# Tuning a minibinder for a 4VR domain protein

The target was the 4-vinyl reductase 4VR domain-containing protein from Candidatus Schekmanbacteria.

Target sequence: MTEKIQEDLPLKYMKETGRENFEDFCLDATRAIFAHVYYTWKTLKSALGPKEALEVYWKVWEGLAEVSFAQAKQVLGINEVKDIPTLGKIFQFCWLAYPCIYNIQEESPDSHVGIIDFCPNPAYGPTDNHLDRLDYYKQEAELSRKFVWKLVDLAGMTGKVDADQDLFLCRDGCTDVCRVFVRKKKEA

Starting minibinder: RKRFSLKDLTFEDLEELMSKDPEEAFDMIYEMMQEAVEEGEDPPVVSSKISVLINFIFFRIRR

Folding the sequences together gives this model.
Amino acid sequence: MTEKIQEDLPLKYMKETGRENFEDFCLDATRAIFAHVYYTWKTLKSALGPKEALEVYWKVWEGLAEVSFAQAKQVLGINEVKDIPTLGKIFQFCWLAYPCIYNIQEESPDSHVGIIDFCPNPAYGPTDNHLDRLDYYKQEAELSRKFVWKLVDLAGMTGKVDADQDLFLCRDGCTDVCRVFVRKKKEA
Amino acid sequence: RKRFSLKDLTFEDLEELMSKDPEEAFDMIYEMMQEAVEEGEDPPVVSSKISVLINFIFFRIRR
């Protein structure tokens, strides 16, 4: 047997297991992932307390940013990120892979603005403890800004751009969207 | 070029989509997402399908 069989394995086995509805498969898989994420956070917080749990959980997200950045470069054929439009494509990949419904609102040599109309975090939360979900969502909002800053750092553009997330679906006073941006810094 | 609809996507369509260049496949996935949103498809359904498609691109590029 060859390595080709491993490359096709997930798709082949999904077809062979008799899953008749691709949509149901996608929903089940996504719900399982986000249930796992939520219960991991809950367990870390119980074991370590909220401050230390957040530090550990950021290490997980930091690692995911590194992996997602590398994957985006590989999929998109990017060797180096030399400008804002290229970083914007990496943003597009990373948020779609999460997965968010990510729409580009602005795209120019000096600006990228992404609008997120849907985030799975609030949609797929577990049903067994609604009060802990608010704490979880506040933590996720804080981490999403760090994720933006980490991608900018991985691109080598720290200090060259202004980048952040400034609208949040899941924070107090939530808007209807999340918004991420990268803009060229003005020189003095 | 074969058009793919996110609403009616089958496992056979997935196999054909995954036979394309990774960058081309990604662009097609984004277009399918945009069309699905414009047609009013349910956001959790759209999101879930995009997640699976992106992960299949990742598995395919391990050579």
């Amino acid at each position: 047997m060859t390595e080709k069989i491993q490359e096709d394995l997930p798709l082949k086995y999904m077809k062979e297991t008799g899953r008749e509805n691709f949509e149901d498969f996608c929903l089940d898989a996504t719900r399982a992932i986000f249930a796992h994420v939520y219960y991991t956070w809950k367990t870390l917080k119980s074991a370590l307390g909220p401050k230390e749990a957040l530090e550990v959980y950021w290490k997980v997200w930091e690692g995911l940013a590194e992996v997602s950045f590398a994957q985006a470069k590989q999929v998109l054929g990017i060797n180096e990120v030399k400008d804002i439009p290229t970083l914007g494509k990496i943003f597009q990949f990373c948020w779609l892979a999460y997965p968010c419904i990510y729409n580009i609102q602005e795209e120019s040599p000096d600006s990228h603005v992404g609008i997120i109309d849907f985030c799975p975090n609030p949609a797929y939360g577990p049903t067994d403890n609604h009060l802990d979900r608010l704490d979880y969502y506040k933590q996720e909002a804080e981490l999403s800004r760090k994720f933006v800053w980490k991608l900018v750092d991985l691109a080598g553009m720290t200090g060259k751009v202004d980048a952040d997330q400034d609208l949040f679906l899941c924070r107090d006073g939530c808007t209807d969207v999340c918004r991420v941006f990268v803009r060229k810094k003005k020189e003095a | 070029r074969k058009r793919f609809s996110l609403k009616d996507l089958t496992f056979e369509d997935l196999e054909e989509l995954m036979s394309k260049d990774p960058e081309e496949a990604f662009d097609m996935i984004y277009e399918m997402m945009q069309e699905a949103v414009e047609e009013g498809e349910d956001p959790p359904v759209v999101s879930s399908k995009i997640s699976v498609l992106i992960n299949f691109i990742f598995f395919r590029i391990r050579r």

All structures and effects on binding were computed predictions, not measurements.

## The hydrophobic patch around target Phe93

In the I54V/I61V variant, predicted recognition of the target was intact. Each change removed one carbon from a side chain in the binder's third helix. Val54 lost target Leu96 but kept Phe93 and Ala97, while binder Val61 still met target Gln74 and Val75. Modest trimming seemed tolerable, but the starting sequence remained the working design.

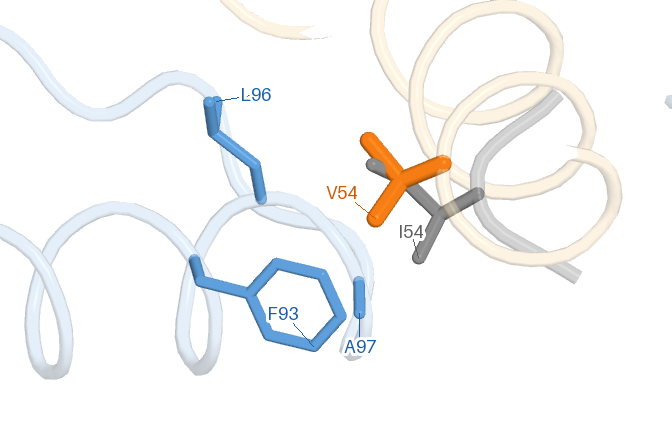
I54V beside target Phe93, Leu96 and Ala97, with the old side chain gray, the new one orange and target residues blue. The close-ups each come from a single predicted structure, whose polar contacts are dashed; the text follows the consensus of the predictions, so the two can differ.

Following F26R/K49R, the binder was predicted to bind far more weakly, and the candidate was dropped. Phe26, in its second helix, had nestled among target Leu76, Gln92, Phe93 and Leu96, while Lys49, in its third, had formed a salt bridge with target Glu23. The candidate could not be placed reliably. Putting a charge into that largely nonpolar patch was a plausible cause, although neither change was tested alone.

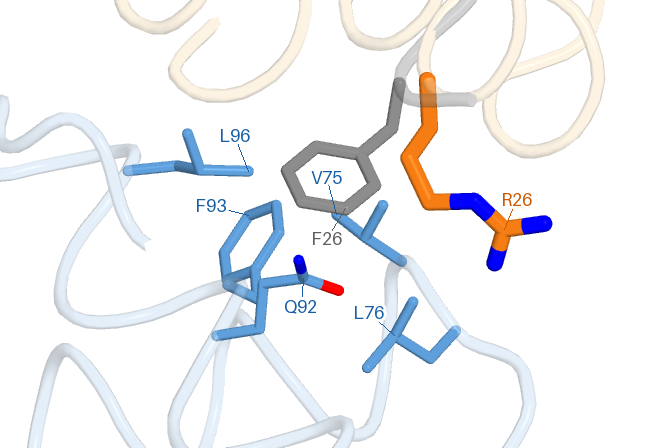
F26R among target Val75, Leu76, Gln92, Phe93 and Leu96.

L14Y/F26G was a loss for predicted binding and was not kept. Leu14, in the binder's first helix, had only grazed target Leu11 and Phe22, whereas glycine at 26 deleted a well-packed ring and probably loosened the second helix. Again no dependable complex emerged. Both Phe26 replacements pointed to a need for nonpolar bulk there.

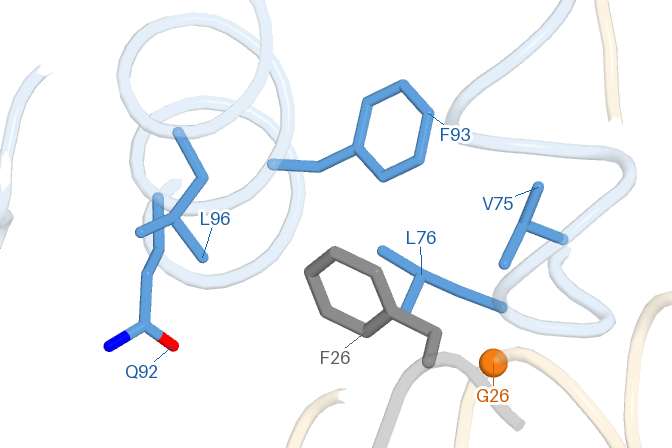
F26G with target Val75, Leu76, Gln92, Phe93 and Leu96.

## Along the binder's third helix

Following R60P/I61L, modelled binding was essentially unaltered, and the working design stood. Binder position 60 had no lasting target partner before or after, and Leu61 gave up isoleucine's contacts with target Gln74 and Val75. Proline usually disrupts a helix, but so near the chain's end it perhaps had little to spoil.

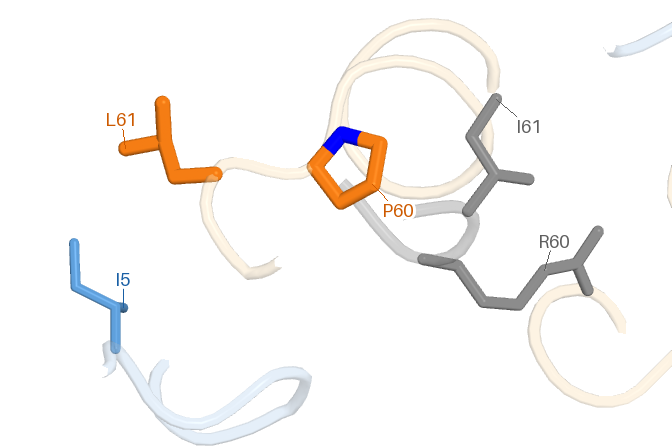
R60P/I61L near target Ile5, with the old binder superimposed on the new pose.

Next came E15V/S48K, which sharply lowered predicted affinity and was discarded. Binder Glu15 had formed a salt bridge with target Lys15. Binder Ser48 had sat against target Cys26 and Leu27, hydrogen bonding to Thr30 and Tyr124. With no trustworthy structure to inspect, crowding by the long lysine and loss of the salt bridge were both possible causes.

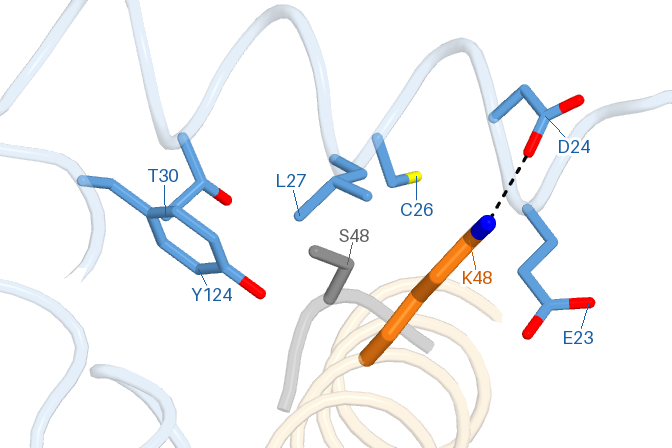
S48K with nearby target residues, including Cys26, Leu27, Thr30 and Tyr124.

In the P22D/V45T variant, computed recognition was about the same, so neither change was retained. Binder Asp22 touched target Val75 as proline had. Binder Thr45, similar to valine in shape but more polar, kept target Glu23 and lost Leu27. Neither site appeared to demand a nonpolar side chain.

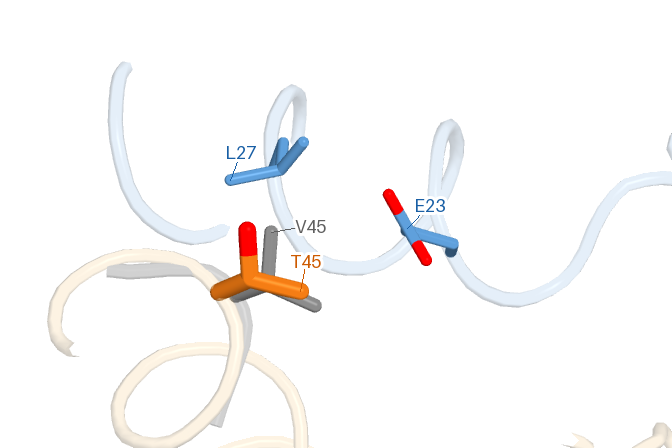
V45T beside target Glu23 and Leu27.

Following S48A/F56L, the binder was predicted to bind more strongly, and this became the working design. Binder Ala48 still fitted against target Cys26 and Leu27, suggesting that serine's hydrogen bonds were dispensable. Such bonds often barely repay the cost of taking a hydroxyl out of water. Binder Leu56 met target Pro10, where phenylalanine had met Leu11 and Met14. Either change could have supplied the gain.

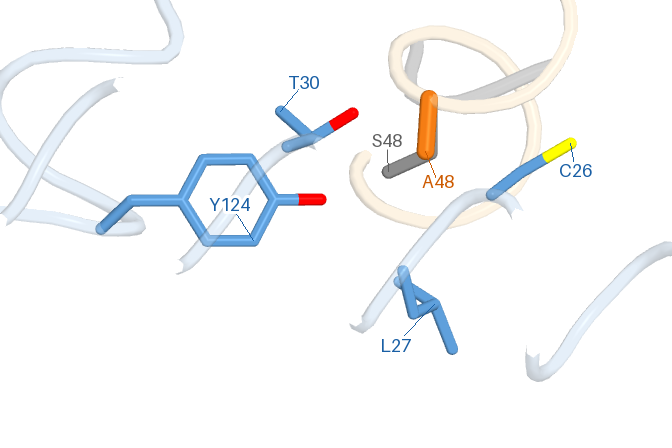
S48A with target Cys26, Leu27, Thr30 and Tyr124.

## The first helix and its neighbours

L14D/P43I was a loss for modelled binding and was set aside. Binder Ile43 rested on target Phe118 just as proline had, but binder Asp14 lost leucine's contact with target Phe22. A short, charged side chain is a poor partner for an aromatic face, which may explain why a new salt bridge from binder Asp8 to target Arg19 did not compensate.

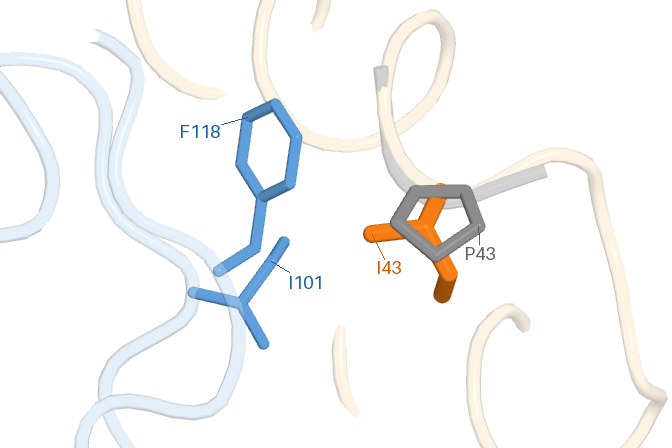
P43I beside target Ile101 and Phe118.

Following E15D/L53E, predicted binding was about unchanged, and the working design stayed. Though shorter than glutamate, binder Asp15 preserved the salt bridge to target Lys15. Binder Leu53 had made no consistent contact, and its replacement only brushed target Phe22, so the added charge probably escaped burial.

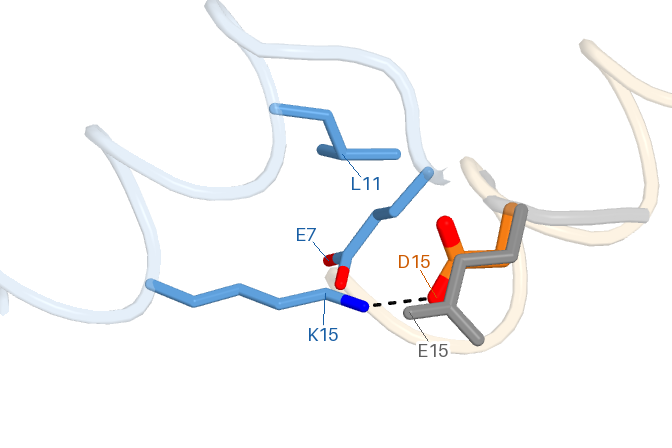
E15D near target Glu7, Leu11 and Lys15.

Next came E15G/A48N, which greatly lowered expected affinity and was dropped. Glycine removed the binder's charged partner for target Lys15, and asparagine added polar bulk where alanine had met target Cys26 and Leu27. The candidate's placement was uncertain. As with E15V/S48K, crowding at 48 could not be separated from loss of the acid at 15.

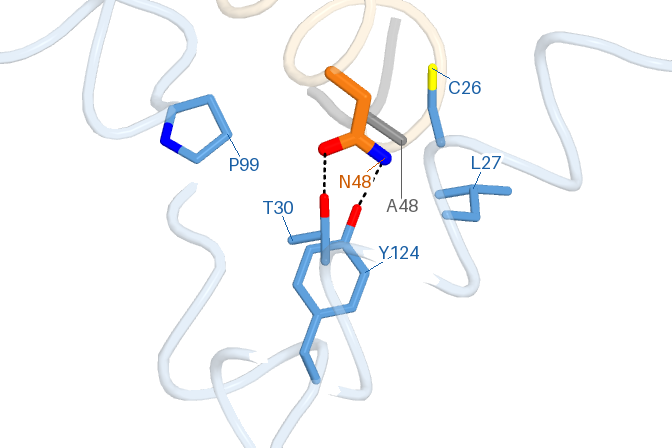
A48N among target Cys26, Leu27, Thr30, Pro99 and Tyr124.

## The binder's C-terminal edge

In the R62Q/R63Q variant, predicted recognition was better, and both changes were carried forward. Neither binder arginine had engaged the target steadily. Gln62 now lightly touched target Gln74, and binder Gln63 skimmed target Glu7. Such faint contacts did not explain the gain.

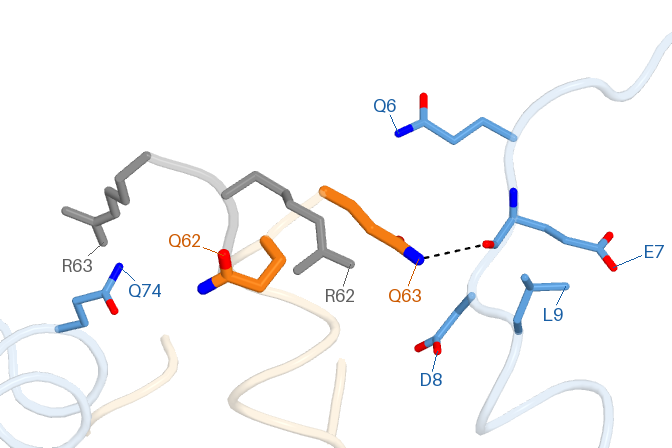
R62Q/R63Q with target Gln6, Glu7, Asp8, Leu9 and Gln74, the old binder overlaid on the new pose.

Following P22E/Q63N, the binder was predicted to bind far more weakly, and the candidate was rejected. Binder Glu22 still met target Val75, while binder Asn63 lost the faint contact with target Glu7. Elsewhere, target Lys89 lost its packing with binder Phe26 and its salt bridge with binder Asp27. Those indirect losses may have mattered, but the size of the drop remained unclear, especially as aspartate had been tolerated at 22.

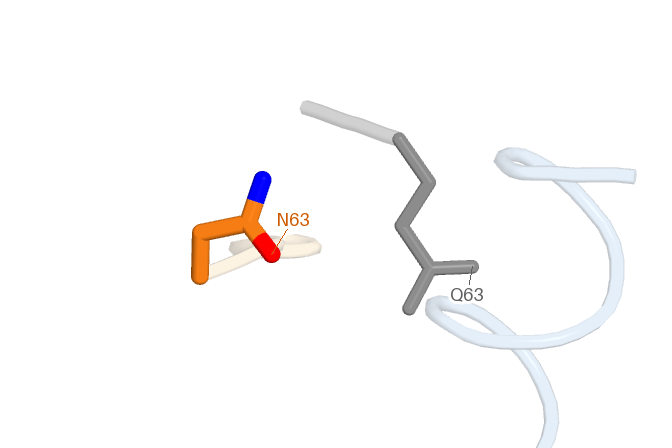
Q63N with the old binder overlaid on the new pose and no target residue near enough to draw.

## The surface around target Glu23 and Cys26

P44R/K49M was a gain for predicted binding and entered the working design. Binder Arg44 kept proline's packing with target Phe118 and Tyr124 and its backbone hydrogen bond to Tyr124, despite approaching the like-charged target Arg31. Binder Met49 gave up the salt bridge to target Glu23 but lay along Arg19, Phe22, Glu23 and Cys26. Broader packing may have outweighed the lost charge pair, helped by new backbone hydrogen bonds from binder Leu6 and Lys7 to target Arg19.

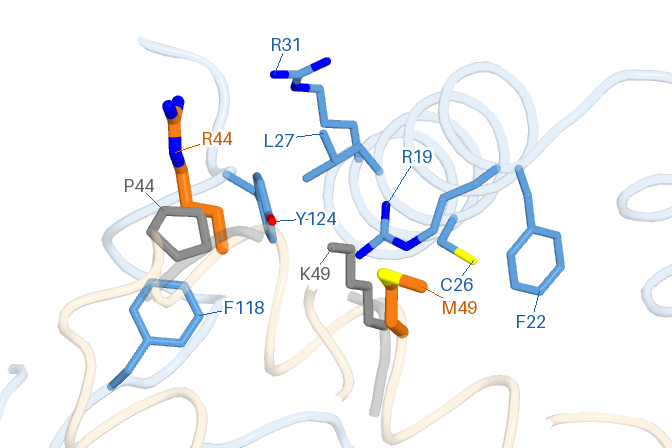
P44R/K49M with target residues including Arg19, Phe22, Cys26, Arg31, Phe118 and Tyr124.

Following V45D/A48E, computed binding was reduced, and neither change was kept. Binder Asp45 lost valine's contact with target Glu23, plausibly through charge repulsion. Binder Glu48 reached target Cys26, Leu27 and Thr30, hydrogen bonding to the last, but neighbouring binder Met49 lost target Arg19 and Cys26. The added contacts at 48 may not have repaid the cost of housing a larger, charged group.

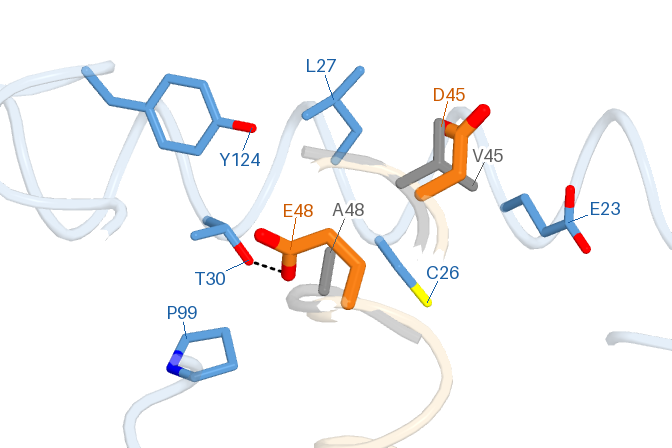
V45D/A48E with target residues including Glu23, Cys26, Leu27 and Thr30.

Next came V45S/V52T, which raised predicted affinity and was kept. Binder Ser45 stayed against target Glu23 and added a hydrogen bond to it, a natural pairing of hydroxyl and carboxylate. Binder Thr52 retained valine's contacts with target Phe22 and Cys26 and also reached Pro10. Both could have helped. Threonine at 45 had made no such bond, so geometry probably mattered as well as chemistry.

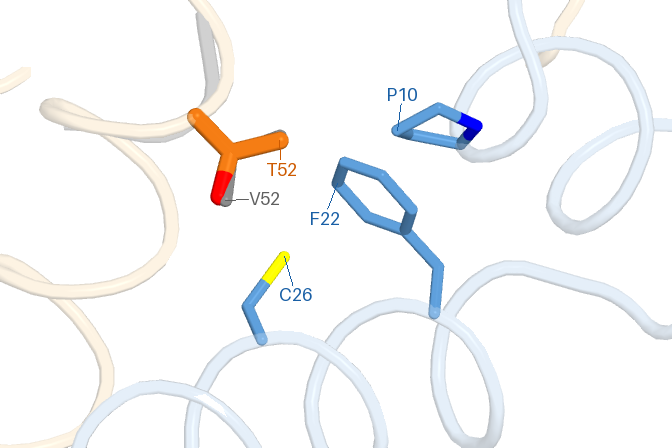
V52T beside target Pro10, Phe22 and Cys26.

## The whole interface

The best design combined P44R/V45S/S48A/K49M/V52T/F56L/R62Q/R63Q and was predicted to bind far better than the start, with a confidently modelled interface.

Final sequence: RKRFSLKDLTFEDLEELMSKDPEEAFDMIYEMMQEAVEEGEDPRSVSAMISTLINLIFFRIQQ

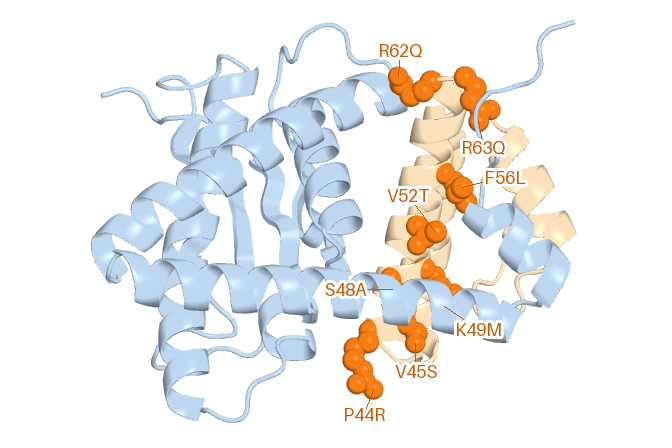
The final complex, with the target pale blue, the binder pale orange and side chains that differ from the start as orange spheres.

The predictions favored a broad nonpolar interface. Binder Phe26 and Ile54 covered target Phe93 and Leu96, binder Phe11 and Leu14 met target Leu11 and Met14, and binder Met33, Val37 and Val46 gathered on target Ile101. Around target Glu23 and Cys26, they favored a small hydrogen-bond donor at binder position 45, alanine at 48, a flexible nonpolar chain at 49 and a compact branched one at 52. Arg44, Leu56, Gln62 and Gln63 in the binder also accompanied gains.

They disfavored bulky or charged residues at 48, aspartate at 14 or 45, the P22E/Q63N pair, removal of the acid at 15 and loss of the Phe26 ring. Because changes always came in pairs, each single-position preference remained an inference.